# Designing a nanobody against a bacterial acyl-CoA thioesterase

Target, a bacterial acyl-CoA thioesterase: MTEHAEFVVEIPFHDIDLMRVVWHGHYYKYFELARTELFRRHHLDIDQMKELGLMFPVIESHCRYVSSLKYGETAVIRARMVEVEYRLKVTYQVFEATTERRVAKGYTIQVAVNAETGEMHMATPPVIRDLFEA

Starting nanobody, 121 residues: QVQLVESGGGLVQAGGSLRLSCAASGFTDRILFTHWYRQAPGKEREWVAAIRVSKGETHYADSVKGRFTISRDNAKNTVYLQMNSLKPEDTAVYYCNVRALVRYGGSDNYWGQGTQVTVSA

The predicted pose of the binder on its target:
Amino acid sequence: MTEHAEFVVEIPFHDIDLMRVVWHGHYYKYFELARTELFRRHHLDIDQMKELGLMFPVIESHCRYVSSLKYGETAVIRARMVEVEYRLKVTYQVFEATTERRVAKGYTIQVAVNAETGEMHMATPPVIRDLFEA
Amino acid sequence: QVQLVESGGGLVQAGGSLRLSCAASGFTDRILFTHWYRQAPGKEREWVAAIRVSKGETHYADSVKGRFTISRDNAKNTVYLQMNSLKPEDTAVYYCNVRALVRYGGSDNYWGQGTQVTVSA
């Protein structure tokens, strides 16, 4: 139904830009960490993708920034699969771990692709859909 | 397997004190944060206090600063909320929340069942 995964990031100094906050581009990196945890909980890791002959390139990413993160703060990234039938749409919420202050939200869209031919599937293969339909 | 049990709630007169406990058992992973939340009837859940386990840093909502103290006994894997100078507005069910690491930086968020605190005039 609406199972999610969460990933914790302690903000390192090297993610901080000149404005002394996390550079906006790093949020896509944080999204990926939470998405990887989500996929692992549904038994879709690199080895499973290879075994199925599938790749899942990201075809769209979006991030809306509400507040900033600073060095030493801890972020929680919550990822949730919200669409799986034709594409894999994952939504993200980022919040500060101590007070749960909202930081950012967004989504990614991935498509199933035949790893040998590069051809996009018009619908997500049933074997993949079944992993996320509980 | 993982269990959080709150205790120490009860009825107390305004100006009184209570000490809540949150005993954690069954955790094999590192606990990162423990939070206390409260929820009064008909209201949304409200964050109260937090302790960052690795550094012992504590944080409080403005409504409880100076009256409540969060602390941790690492040996007993138990977190306490000392509530002093209690007001009728503090009446709520108090919930313990633990965020723990799982493999590769993933985390899980666990909730207790809550303990009732009632402050009478």
């Amino acid at each position: 139904m609406t199972e999610h995964a969460e990933f914790v990031v302690e903000i390192p100094f090297h993610d901080i830009d000149l404005m002394r906050v996390v550079w906006h581009g790093h949020y896509y990196k944080y999204f990926e960490l939470a998405r990887t945890e989500l996929f692992r909980r549904h038994h879709l890791d690199i080895d499973q993708m290879k075994e199925l002959g599938l790749m899942f390139p990201v075809i769209e990413s979006h991030c809306r920034y509400v507040s900033s993160l600073k060095y030493g703060e801890t972020a929680v990234i919550r990822a949730r699969m919200v669409e799986v039938e034709y594409r894999l749409k994952v939504t993200y919420q980022v919040f500060e771990a101590t007070t749960e202050r909202r930081v950012a939200k967004g989504y990614t869209i991935q498509v199933a692709v035949n790893a040998e031919t590069g051809e996009m599937h018009m619908a997500t293969p049933p074997v993949i859909r079944d992993l996320f339909e509980a | 397997q993982v269990q959080l049990v709150e205790s120490g709630g009860g009825l107390v007169q305004a100006g009184g004190s209570l000490r809540l406990s949150c005993a954690a058992s069954g955790f094999t992973d590192r606990i990162l944060f423990t939070h206390w939340y409260r929820q009064a009837p008909g209201k949304e859940r409200e964050w109260v206090a937090a302790i960052r386990v690795s550094k012992g840093e504590t944080h409080y909502a403005d409504s409880v600063k100076g009256r409540f103290t969060i602390s941790r006994d690492n040996a007993k894997n138990t977190v306490y909320l000392q509530m002093n100078s209690l007001k009728p507005e503090d009446t709520a069910v108090y919930y313990c929340n633990v965020r723990a690491l799982v493999r590769y930086g993933g985390s899980d968020n666990y909730w207790g069942q809550g303990t009732q605190v009632t402050v009478s005039a």

The site includes the target's strand residues E6, F7, V8, E10, T74, V76, R78 and F95, its A97–E100 loop, and its helical residues E37, R40 and R41. Numbering is sequential along each chain, rather than following an antibody scheme.

Every structure and binding outcome here is computed, not measured. Each variant is compared with the parent sequence, the best design up to that point. Substitutions are always in the nanobody.

## H35Y/Y104H

What happens when CDR1 trades histidine for tyrosine and CDR3 does the reverse?

Result: The variant is predicted to bind more tightly and becomes the parent sequence. Y35 loses histidine's hydrogen bond to the target's T98 backbone, but keeps the one to A97 and rests against both residues. H104 packs against target R40, which Y104 only grazed. Either substitution could be responsible.

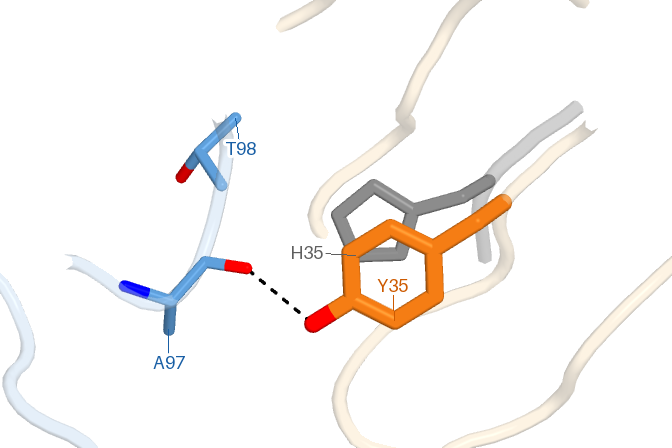
H35Y beside target A97 and T98, with the old side chain gray, the new one orange and target residues blue. Here and below, any dashes link polar atoms that lie close in one sampled model; the text goes by what most predictions agree on, which may be fewer bonds.

## F33R/Y35L

How does CDR1 fare with arginine and leucine replacing two aromatic residues?

Result: Predicted affinity decreases sharply, and the parent stays. F33 lay against target T74 and A97, while Y35 hydrogen-bonded to the A97 backbone. The variant cannot be placed reliably, but a charge at a packing position and the missing hydroxyl are both plausible causes.

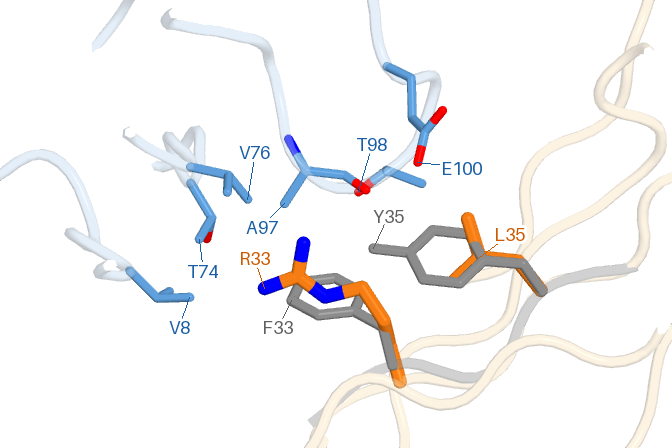
F33R/Y35L laid onto the parent's pose, with target V8, T74, V76, A97, T98 and E100.

## F33L/N109T

What about leucine at CDR1 position 33, with threonine at CDR3 position 109?

Result: Predicted affinity increases, and both substitutions carry forward. L33 sits against target A97 and T98 instead of T74 and A97. The nanobody's R52 gains a hydrogen bond to T74, while its H59 and L101 now touch T99 and V8, respectively. Position 109 only brushes target E6 either way. The smaller leucine may let the interface settle, though its effect is not isolated.

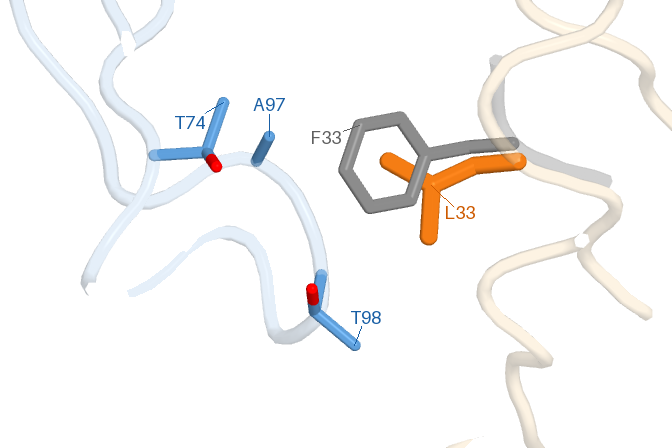
F33L with target T74, A97 and T98.

## R99Q/L101S

What follows from putting neutral polar residues at these CDR3 positions?

Result: The variant is predicted to bind far more weakly and is dropped. R99 formed a salt bridge with target E6 and leaned on V76, despite the nearby positive R78. L101 covered target V8. No dependable pose emerges, so the cost could lie in lost charge pairing, lost nonpolar contact or both.

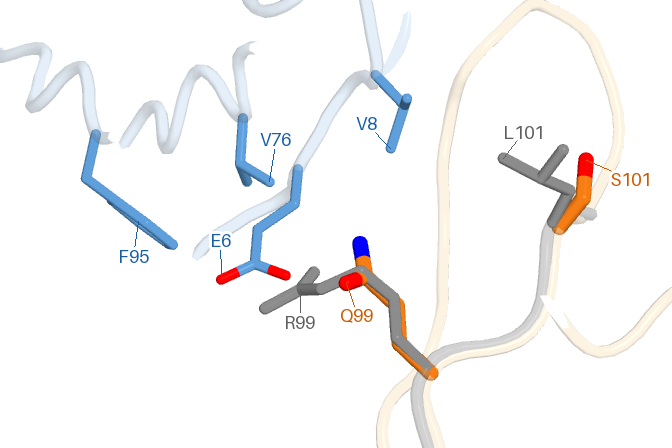
R99Q/L101S laid onto the parent's pose, with target E6, V8, V76 and F95.

## L33T

How does threonine compare with leucine in CDR1?

Result: Predicted affinity decreases greatly, so leucine remains. T33 hardly reaches target A97 and T98, where L33 packed. The nanobody's Y35 and W47 lose interactions with T98, and its Y37 stops packing against E100. New contacts, including a salt bridge from nanobody R99 to E100, do not compensate. Threonine is probably too short and polar here.

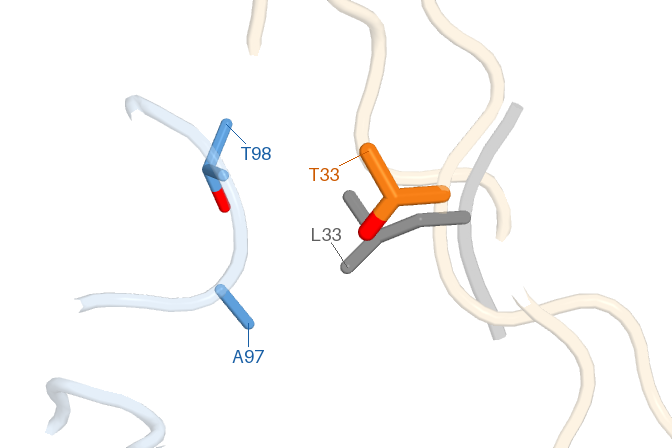
L33T with target A97 and T98.

## L33E

And glutamate at the same position?

Result: This variant is predicted to bind much more weakly and is set aside. Its placement is uncertain, but a carboxylate in leucine's spot against target A97 and T98 would likely shed water without finding a positive partner.

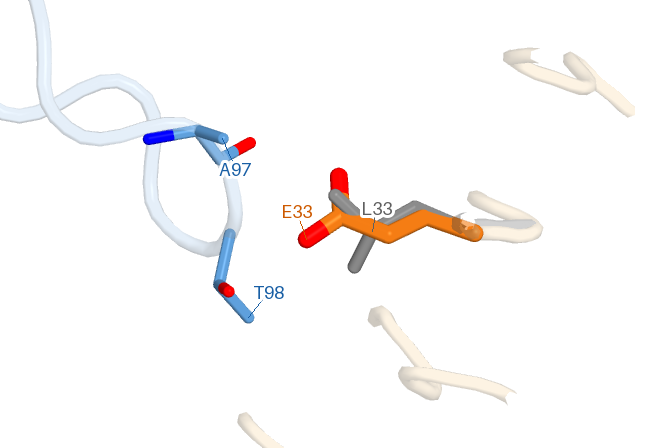
L33E laid onto the parent's pose, with target A97 and T98.

## R52S

What does serine do in place of this CDR2 arginine?

Result: Predicted affinity decreases, and arginine is kept. R52 made a salt bridge with target E10 and a hydrogen bond to T74, whereas S52 holds no lasting contact, probably for lack of reach. Nanobody L101 also leaves V8, although K55 gains a hydrogen bond to the target's G72 backbone.

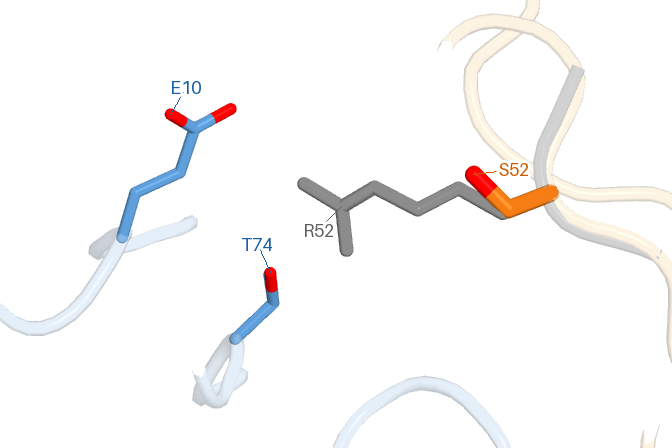
R52S with target E10 and T74.

## S107G

What if this CDR3 serine loses its side chain?

Result: The variant is predicted to bind far more weakly, leaving the parent unchanged. G107 keeps the main-chain hydrogen bond with target E6 but loses the backbone hydrogen bond to R41. That hardly explains so large a drop. Glycine's flexibility may make the loop costlier to order.

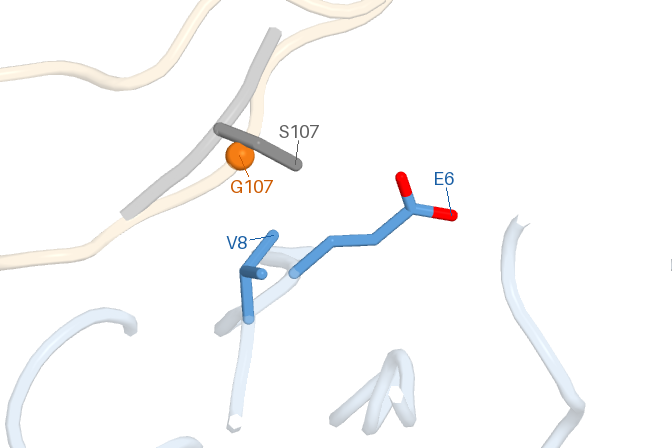
S107G with target E6 and V8.

## G105M/D108Q

How does CDR3 respond to methionine for glycine and glutamine for aspartate?

Result: Predicted affinity decreases, and neither substitution is kept. M105 preserves the backbone pairing with target V8 and adds contact with F7, but Q108 gives up aspartate's salt bridge with R41. The lost charge may outweigh the added packing, or methionine may strain the loop.

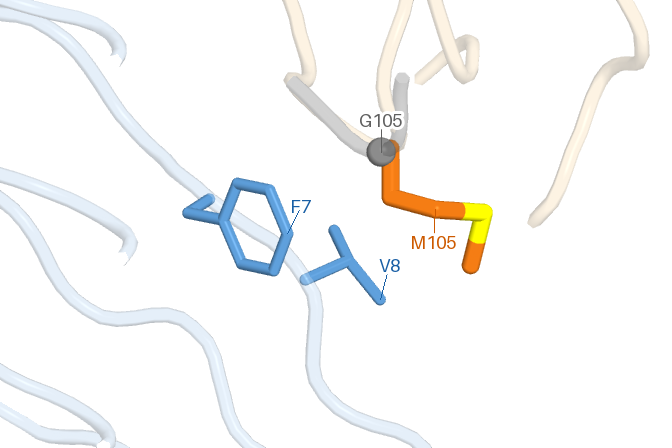
G105M with target F7 and V8.

## V102E

What is the effect of an acid at CDR3 position 102?

Result: The variant is predicted to bind more tightly and takes over as parent. V102 only skimmed target E37 and R41, while E102 forms salt bridges with R40 and R41. These apparently outweigh repulsion from E37. Elsewhere, nanobody R30 pairs with target E10, and S107 loses its hydrogen bond to R41.

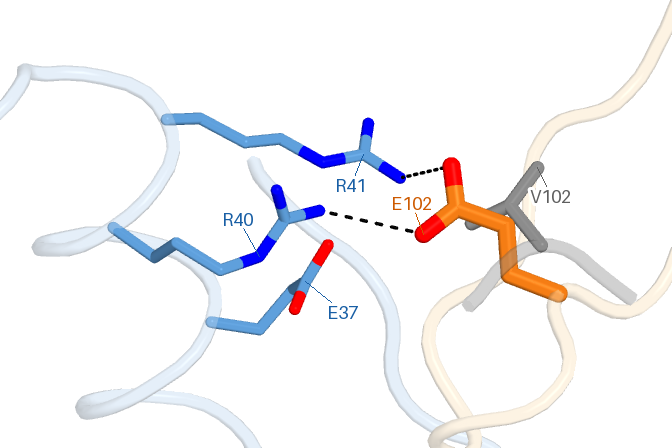
V102E with target E37, R40 and R41.

## A100T

What about threonine for this CDR3 alanine?

Result: Predicted affinity increases, so T100 joins the parent sequence. Neither residue touches the target consistently, and the nanobody's R30 loses its salt bridge with E10. The contacts do not explain the gain, though a branched side chain might steady the loop.

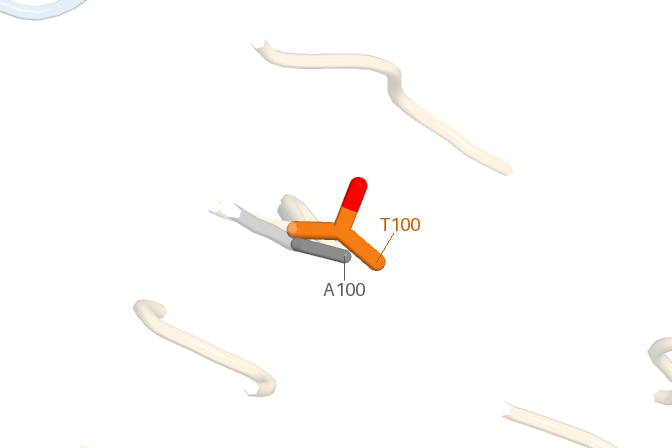
A100T, with no target residue near enough to draw.

## D108E

What happens when this CDR3 acid grows by one carbon?

Result: Predicted affinity is essentially unchanged, and D108 stays. E108 keeps the salt bridge with target R41 and also packs against it, while nanobody S107 regains its hydrogen bond there. Charge seems to matter more than exact length.

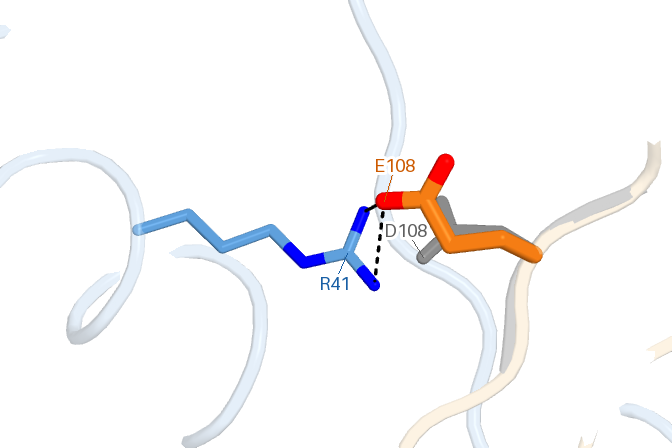
D108E with target R41.

## R52K

How does lysine compare with arginine in CDR2?

Result: The variant is predicted to bind about as tightly, and the parent keeps R52. K52 retains the hydrogen bond to target T74 but not the salt bridge with E10. Set beside R52S, this suggests that reaching T74 matters more than pairing with E10.

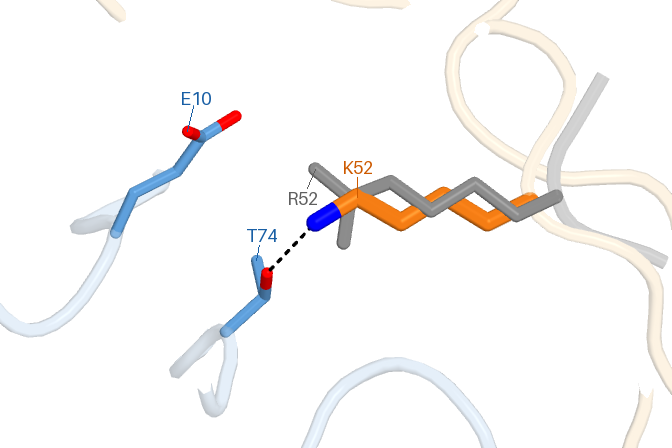
R52K with target E10 and T74.

## A50K/R52N

What if CDR2 takes lysine at 50 and asparagine at 52?

Result: Predicted affinity decreases steeply, and the pair is discarded. K50 keeps alanine's packing against target T98 and adds a hydrogen bond, but N52 reaches neither E10 nor T74. Framework W47 also loses its hold on target T98 and T99. Crowding by lysine may compound the loss of reach.

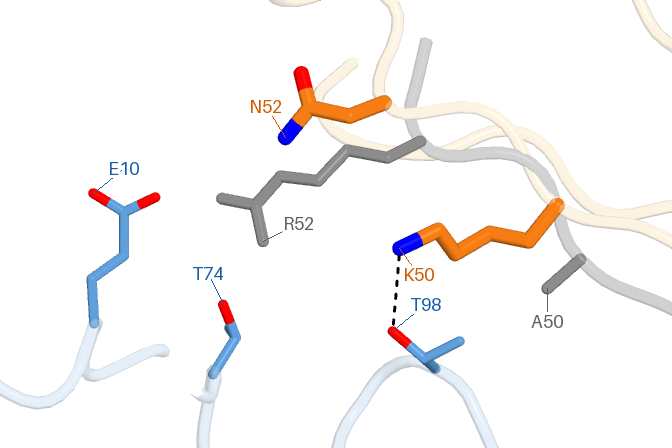
A50K/R52N with target E10, T74 and T98.

## E102L/S107A

How do two nonpolar replacements fare in CDR3?

Result: The variant is predicted to bind more weakly and is not retained. L102 scarcely meets target E37 and R41, giving up glutamate's salt bridge with R41. A107 preserves serine's contacts with E6 and gains a backbone hydrogen bond to R41. Given V102E, the missing acid is the likelier cause.

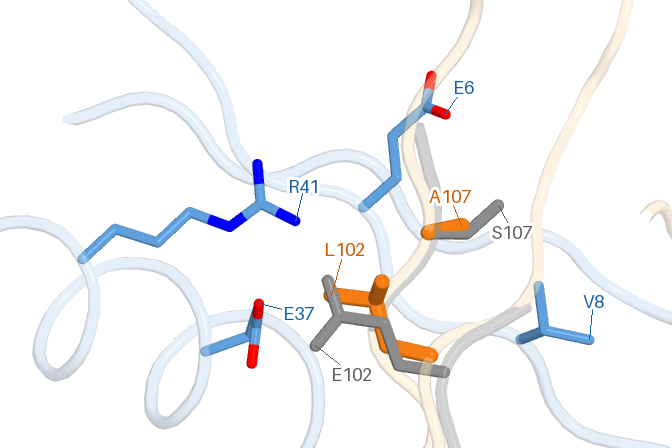
E102L/S107A with target E6, V8, E37 and R41.

## G105P/S107N

What do proline and asparagine do at these CDR3 positions?

Result: Predicted affinity decreases drastically, so the parent stands. G105 and S107 paired backbone to backbone with target V8 and E6, respectively, but the variant has no trustworthy pose. Proline lacks an amide hydrogen and restricts the chain, which could break this pairing. Asparagine may also contribute.

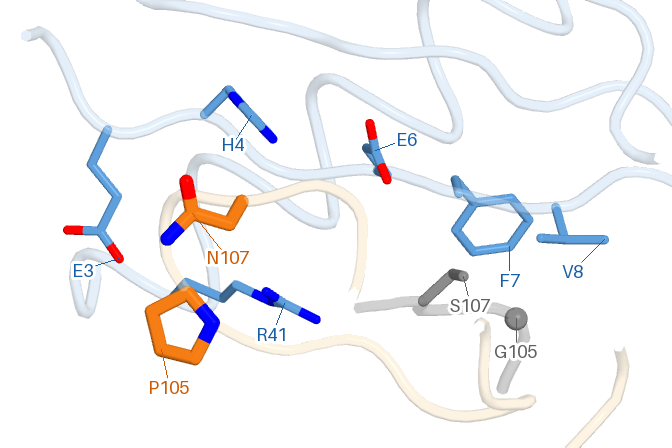
G105P/S107N laid onto the parent's pose, with target E3, H4, E6, F7, V8 and R41.

## A50T/L101N

What comes of threonine in CDR2 together with asparagine in CDR3?

Result: The variant is predicted to bind more weakly and is passed over. T50 still packs against target T98 and adds a hydrogen bond to its backbone, but nanobody L33 loses contact with T98. N101 still touches target V8, though an amide probably suits valine less well than leucine does. Either change could be the cause.

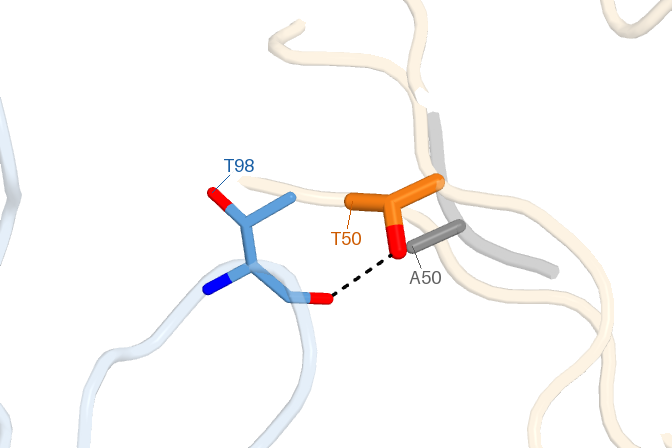
A50T with target T98.

## What this target wants

The best design carries F33L/H35Y/A100T/V102E/Y104H/N109T. It is predicted to bind far more tightly than the starting nanobody, with a confidently modelled interface.

Its sequence: QVQLVESGGGLVQAGGSLRLSCAASGFTDRILLTYWYRQAPGKEREWVAAIRVSKGETHYADSVKGRFTISRDNAKNTVYLQMNSLKPEDTAVYYCNVRTLERHGGSDTYWGQGTQVTVSA

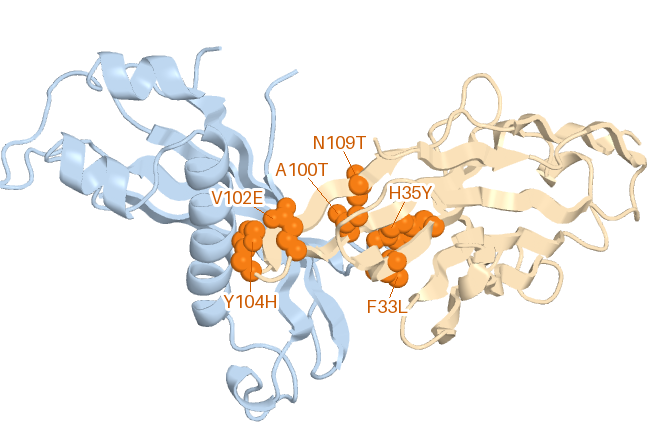
The final complex, with the target pale blue, the nanobody pale orange and side chains that differ from the start as orange spheres.

At the target's A97–E100 loop, the predictions favor a sizeable hydrophobic residue at nanobody position 33, alongside Y35, Y37, W47, H59 and a small A50. At 52, they favor arginine or lysine, long enough to reach target T74.

Along the target's E6–V8 strand, the favored CDR3 pairs its backbone through G105 and S107. Nanobody R99 supplies a positive charge for E6, and L32 and L101 cover V8. At the target helix, the predictions favor acids at nanobody positions 102 and 108 facing R41, with H104 hydrogen-bonding to E37 and R40. They also favor T100, for reasons the contacts leave open.

The predictions argue against threonine or a charge at 33, short side chains at 52 and glycine at 107. Proline at 105, larger residues at 50, and losing R99, L101 or either acid also look unfavorable, although those substitutions were tested only in pairs.